Design review: a minibinder against a bacterial DUF86 domain-containing protein

The target is a bacterial DUF86 domain-containing protein: MPKADEVRLRHMLDAGREALGYVQGRSRADLESDTMLARAVVRCLEIIGEAAARTSEATRSRYNQVPWAEMVGMRNSLIHAYFDIDLDTVWATLMDDLPPLIAKVEAILAAAHASGS

The starting binder is: MREEKKERIKEEVKREFPDPEFEEIIDRFVDAQFDGEGDVDRISASDLIAQFRVLLRIVRRSAPPEGFREKALEIVRRQREVLRREREEEER

Structure prediction before any mutation:
Amino acid sequence: MPKADEVRLRHMLDAGREALGYVQGRSRADLESDTMLARAVVRCLEIIGEAAARTSEATRSRYNQVPWAEMVGMRNSLIHAYFDIDLDTVWATLMDDLPPLIAKVEAILAAAHASGS
Amino acid sequence: MREEKKERIKEEVKREFPDPEFEEIIDRFVDAQFDGEGDVDRISASDLIAQFRVLLRIVRRSAPPEGFREKALEIVRRQREVLRREREEEER
Repeated sequence: MPKADEVRLRHMLDAGREALGYVQGRSRADLESDTMLARAVVRCLEIIGEAAARTSEATRSRYNQVPWAEMVGMRNSLIHAYFDIDLDTVWATLMDDLPPLIAKVEAILAAAHASGS
Repeated sequence: MREEKKERIKEEVKREFPDPEFEEIIDRFVDAQFDGEGDVDRISASDLIAQFRVLLRIVRRSAPPEGFREKALEIVRRQREVLRREREEEER
């Protein structure tokens, strides 16, 4: 795996962890009432999708358990909606999609370090 | 060619999502992706299938069944405007 793609995976992991950290102990209603929280979470999702879009085709094919195109699609749906964003969709992404994504990226990065990549 | 590839991709996406209700949505969705990407080699059916599945998930969470089609077309229209603007900014 190219080192640039490893950095992109690191960025995805960091942004995913950051987003979940922001909503720890919070609820869906908090996204509506706390505009700064909502913007911070959406920015993290945008970082994830941008990193996915820039990851090479070879890496995306090798690690096809990661939902690359889906993350790009999510970013495209969010990126210019500002506060017209469907917060139910944002919340569902945080609760349902990010934890499995984080686990998959963690496993990929751990294997790369173990092999002395 | 660009137009031939667009039509082939529309057929591939419709094959994956054969519900007649999706036919116009798919047409508009694929049109939007092509408007937003000047390099036709970067557009693949498999990527658009995955992205269309995300669109359907978003709409299902956002609208009741009787409003599904209208909500989907609205989102696609917004995506098309954004993607076209981004492409124009990158080219100029």

Every structure and every effect on binding described here is a computational prediction, not a measurement.

The first candidate makes the mutation I58→T in binder helix 3, where isoleucine rests against target M74 and T89. The change is predicted to be tolerated, with no gain, so the starting design remains the incumbent. Threonine only grazes target S77 and D86, which suggests the isoleucine's packing contributes little.

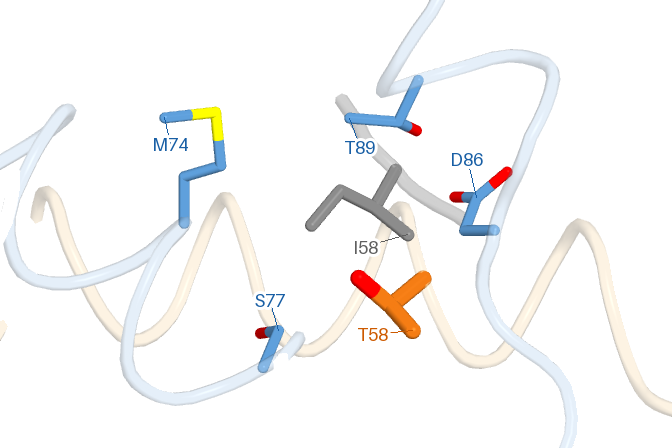
I58→T, with the old side chain gray, the new one orange, and target M74, S77, D86 and T89 blue. Here and below, any dashes link polar atoms that lie close in one sampled model; the text counts only contacts that most of the models share.

The next candidate combines D47→S, V54→I and L83→E. Binder D47 touches target A69, V54 lies against target E70 and M74, and L83, in helix 4, brushes target N76. Predicted affinity is lower. The binder cannot be placed reliably, so no contact explains the loss.

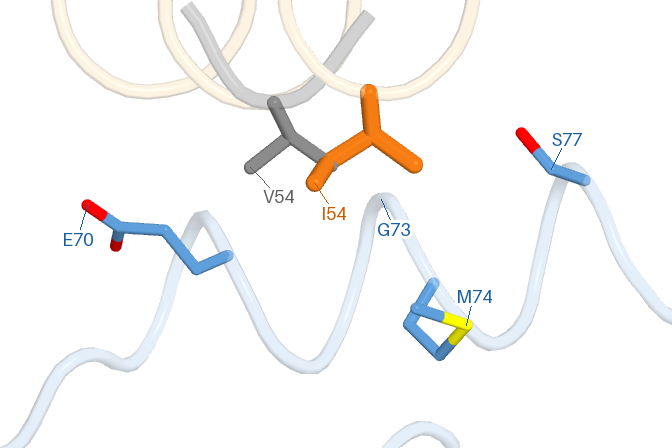
V54→I beside target E70, G73, M74 and S77.

I58→F, S62→N and L83→A together alter the isoleucine against target M74 and T89, a loop serine hydrogen-bonded to target D86, and the leucine near target N76. This candidate ranks worse than the incumbent. Its binding mode is uncertain, and the mutations' effects cannot be separated here.

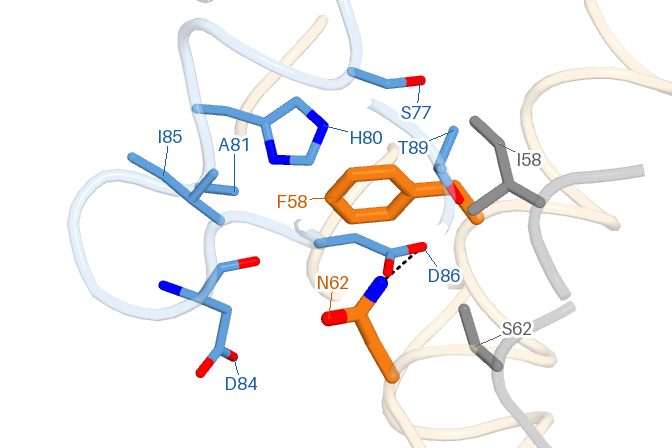
I58→F and S62→N with target S77, H80, A81, D84, I85, D86 and T89.

In helix 3, A50→Y enlarges a residue that skims target A69 and E70, while R57→S removes a salt bridge to target D97. The pair scores below the incumbent. Tyrosine may be too bulky here, though there is no dependable structure to confirm it.

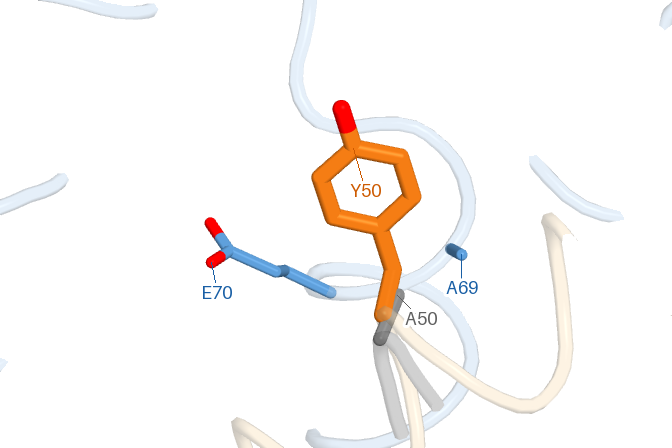
A50→Y beside target A69 and E70.

R57→Q alone replaces the same arginine that pairs with target D97. Predicted affinity is about unchanged. Glutamine makes no lasting contact, so the salt bridge seems dispensable, which casts some suspicion on the previous candidate's tyrosine.

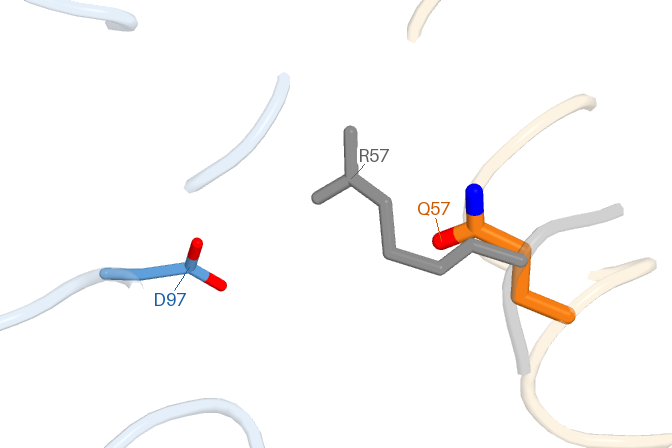
R57→Q with target D97.

V54→H changes the valine against target E70 and M74, and R61→N changes a loop arginine leaning on target A92. The combination is predicted to be damaging. No clear placement emerges; one possibility is that histidine fits poorly in the valine's space.

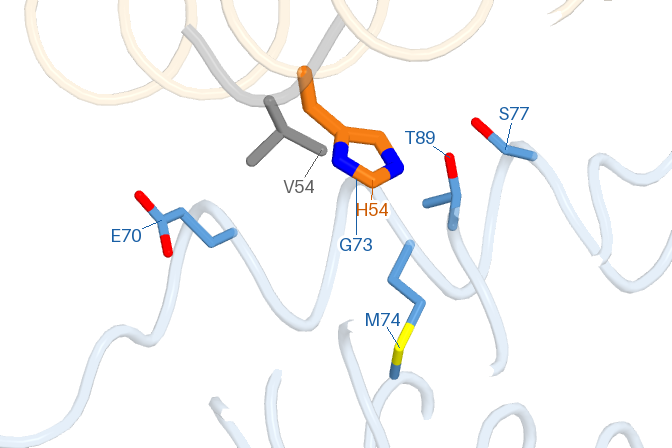
V54→H among target E70, G73, M74, S77 and T89.

V54→L puts a longer aliphatic side chain at that site, alongside L83→H near target N76. Predicted affinity decreases, again without a trustworthy pose. Each enlargement of binder V54 has accompanied a loss, hinting at tight space, but none is tested alone.

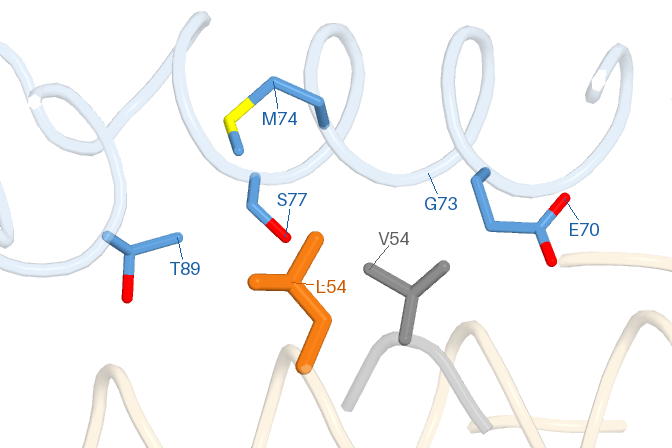
V54→L among target E70, G73, M74, S77 and T89.

D47→S shortens the residue on target A69, while R78→H replaces a helix 4 arginine salt-bridged to target D84. The candidate ranks about level with the starting design, which stays the incumbent. Neither original side chain appears essential, although the uncertain placement weakens that inference.

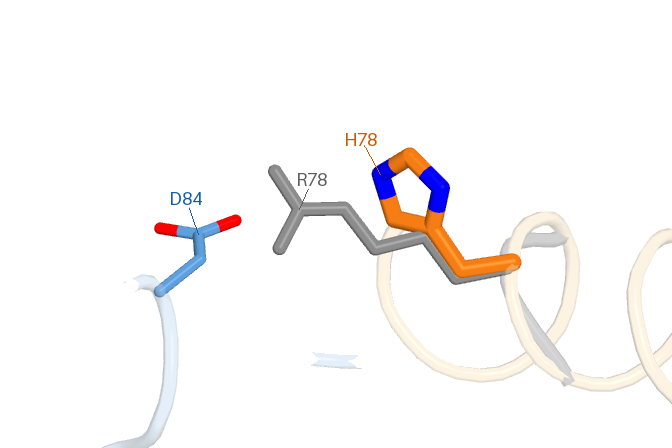
R78→H near target D84, with the variant laid onto the incumbent's pose.

I58→F now appears alone, replacing the isoleucine on target M74 and T89. Predicted affinity is higher, and this becomes the incumbent. The ring lies against target S77, L78 and T89, while binder S62 and R78 gain packing on target D86 and H80, respectively. Phenylalanine probably fills space that isoleucine and threonine leave open. The earlier loss with F58 therefore seems to involve S62→N, L83→A or both.

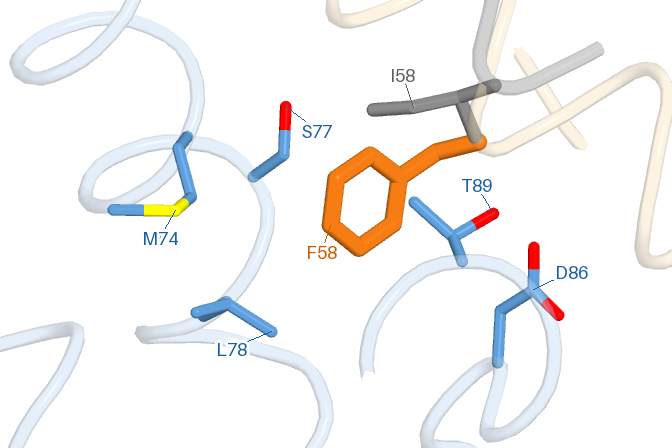
I58→F with target M74, S77, L78, D86 and T89.

On the F58 background, R61→N replaces an arginine that now touches target D88 and T89. The ranking hardly moves, and the mutation is not kept. Asparagine hydrogen-bonds to target T89 while binder S62 loses its packing on target D86, perhaps an even trade.

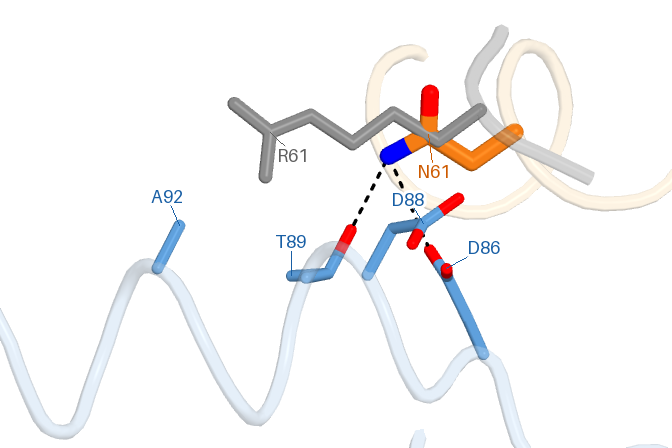
R61→N with target D86, D88, T89 and A92.

R60→P changes a binder loop residue with no stable target contact, and Q79→M changes a helix 4 glutamine that touches target N76 and hydrogen-bonds to its backbone. Predicted affinity increases sharply, and both are carried forward. Proline settles against target D84 and I85, and methionine stays on target N76. Binder F58 gains a backbone-to-backbone hydrogen bond with target D86, and binder R57 gains packing and a backbone hydrogen bond to target T89, while binder R61 and S62 lose packing. Proline may hold the loop in a shape that presents the nearby backbone, but its share of the gain is not isolated.

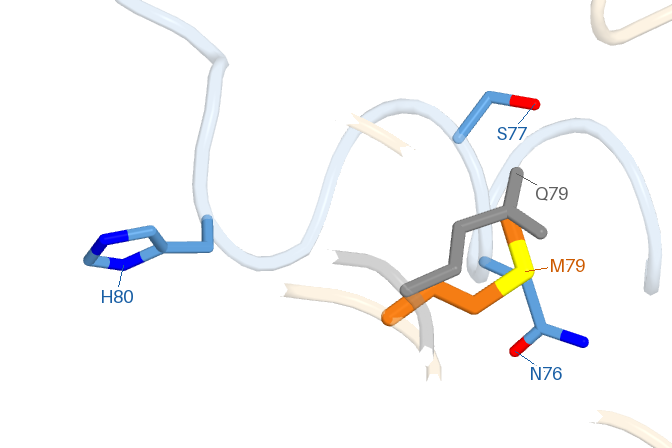
Q79→M beside target N76, S77 and H80.

The next candidate carries A50→D, I75→V and E86→Q. In the incumbent, A50 touches target E70, I75 touches target S77, and E86 forms a salt bridge with target R75. The candidate ranks far worse. Aspartate meets target A69 but sits near the like charge of target E70, valine shifts to target F83, and glutamine holds target R75 by a hydrogen bond instead. Repulsion and the lost charge pair are both plausible causes.

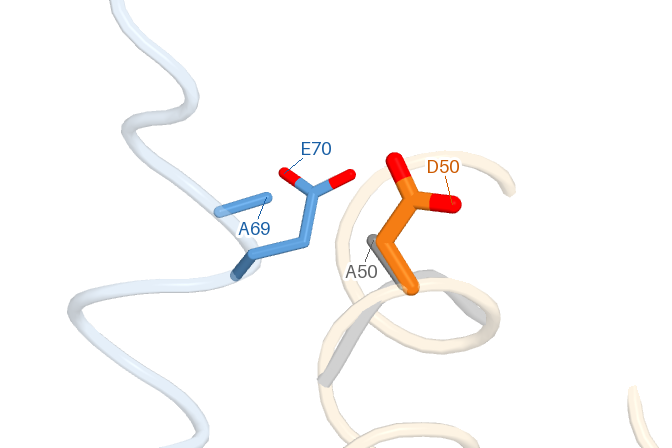
A50→D beside target A69 and E70.

V54→I, P60→I and K71→V replace the valine on target E70, G73 and M74, the proline on target D84 and I85, and a helix 4 lysine with no regular partner. Predicted affinity is much lower, and the pose is unresolved. Crowding at binder position 54 or a looser loop could be responsible.

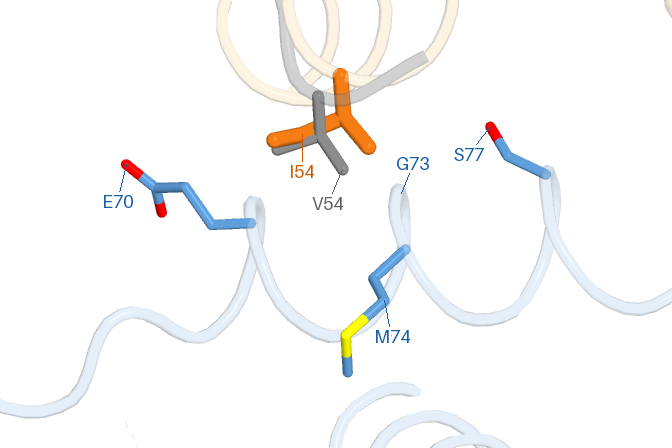
V54→I with target E70, G73, M74 and S77.

R28→L, R57→K and I75→H come next. Binder R28, in helix 2, has no consistent target contact, R57 engages target T89 and D97, and I75 rests on target S77. The set is predicted to be advantageous, and all three enter the incumbent. Leucine stays out of the interface, and lysine keeps the contacts with target T89 but not the salt bridge. Histidine lies against target H80, bonds to it through its own backbone, and hydrogen-bonds to the backbone of target D84, making it the likeliest contributor.

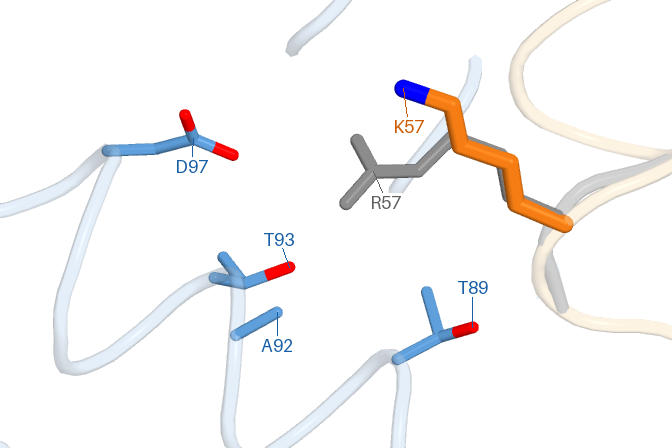
R57→K with target T89, A92, T93 and D97.

V54→A trims the valine on target E70, G73 and M74, K71→I removes a lysine now salt-bridged to target D84, and L83→Y replaces a leucine grazing target R75 and N76. The candidate scores far below the incumbent. Alanine retains only target G73, isoleucine engages target Y82 and F83, and tyrosine hydrogen-bonds to target N76. Other contacts appear, but binder H75 loses its hold on target H80 and D84. The interface seems to rearrange without recovering what it gives up.

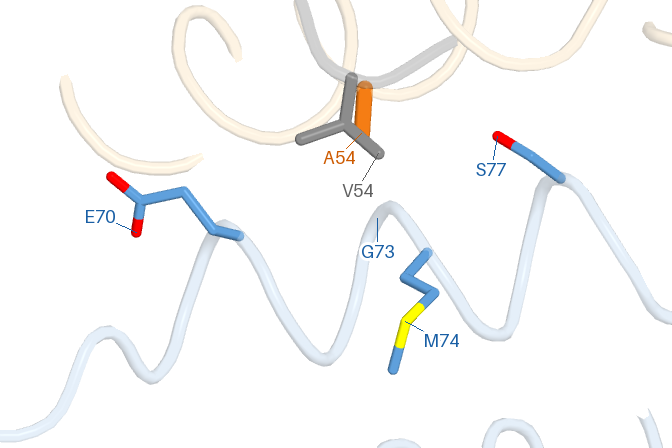
V54→A with target E70, G73, M74 and S77.

R61→W and L83→M alter two peripheral residues, the first brushing target D86 and the second target R75 and N76. Predicted affinity decreases steeply. Tryptophan still scarcely reaches target D86, methionine rests on target N76, and binder K57 loses its packing on target T89. These modest changes do not explain so large a drop.

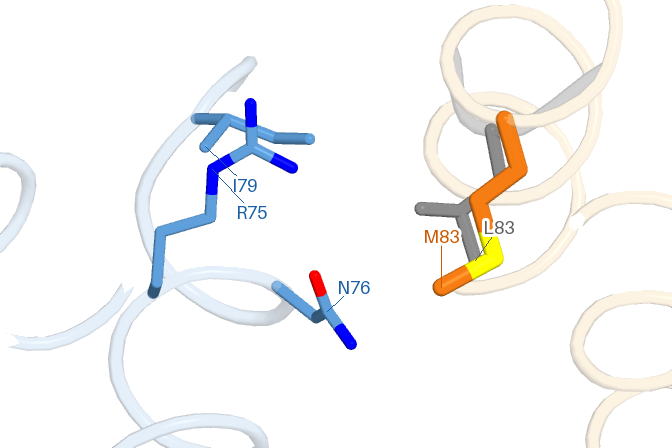
L83→M near target R75, N76 and I79.

Q33→S, Q51→W and L55→K follow. Binder Q51 sits against target A69 and G73, while binder Q33 and L55 lightly touch target N76 and S77, respectively. The set is predicted to be severely damaging, and no reliable complex forms in the model. Tryptophan may crowd the close approach that the target's alanine and glycine allow, though the other mutations could also contribute.

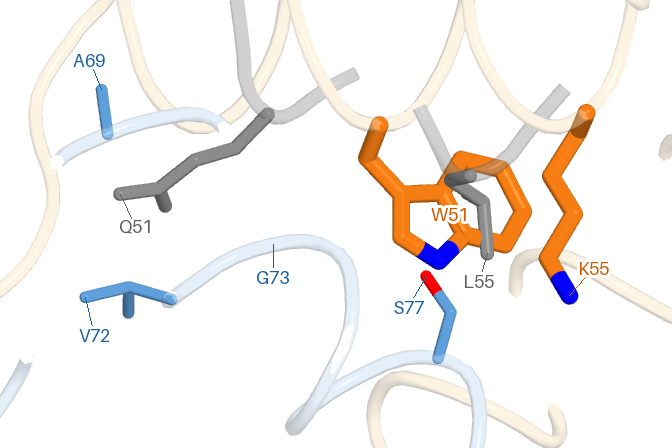
Q51→W and L55→K laid onto the incumbent's pose, with target A69, V72, G73 and S77.

D47→E lengthens the acidic side chain on target A69 by one carbon. It ranks worse. Glutamate keeps that contact but comes close to target E57, so the extra reach probably introduces repulsion.

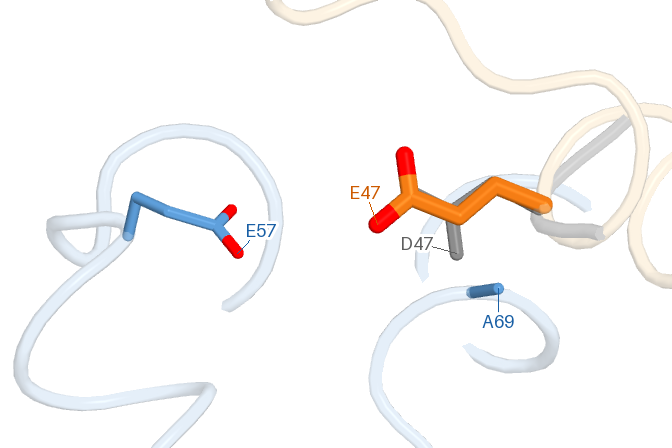
D47→E with target E57 and A69.

H75→L replaces the histidine that engages target H80 and the backbone of target D84. Predicted affinity is lower. Leucine falls back on target S77, as isoleucine did, and binder K71 loses its packing on target D84. This single mutation supports the idea that histidine offers polar interactions and a fit that aliphatic side chains lack here.

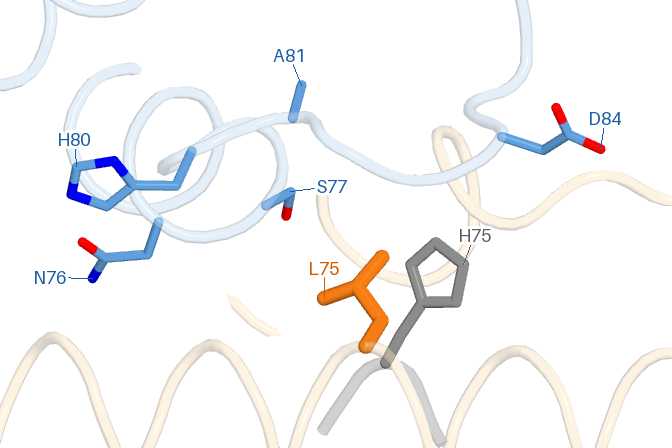
H75→L with target N76, S77, H80, A81 and D84.

The best design carries R28→L, R57→K, I58→F, R60→P, I75→H and Q79→M, and ranks far better than the start, with a confidently modelled interface: MREEKKERIKEEVKREFPDPEFEEIIDLFVDAQFDGEGDVDRISASDLIAQFRVLLKFVPRSAPPEGFREKALEHVRRMREVLRREREEEER

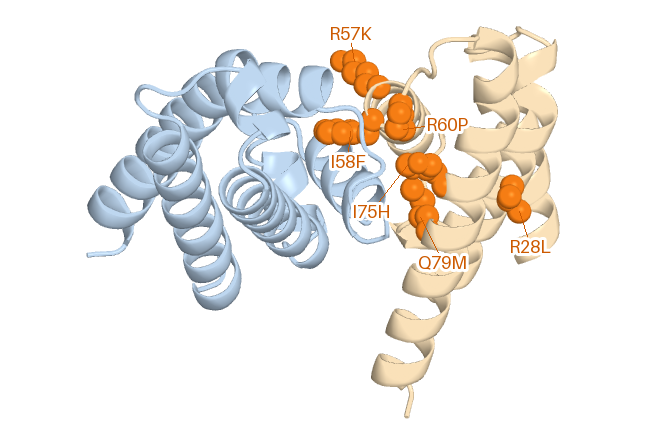
The final complex, with the target pale blue, the binder pale orange and side chains that differ from the start as orange spheres.

The predictions favor an interface carried by binder helix 3, the following loop and helix 4. The best-supported preferences are phenylalanine at binder position 58, among target M74, S77, L78, T89 and V90, and histidine at 75, engaging target H80 and D84. Proline at 60, on target D84 and I85, and methionine at 79, on target N76 and H80, are favored as a pair. Combined mutations suggest, less firmly, keeping binder A50 small, Q51 modest in size and V54 as valine, and keeping binder K71 and E86 charged opposite target D84 and R75. A salt bridge to target D97 appears optional.

The predictions disfavor acidic side chains that reach target E57 or, probably, E70, and they appear to disfavor added bulk against the target helix from A69 to M74. Binder L83 is also best left alone: its contacts are slight, but every candidate that changes it ranks worse, always in company with other mutations.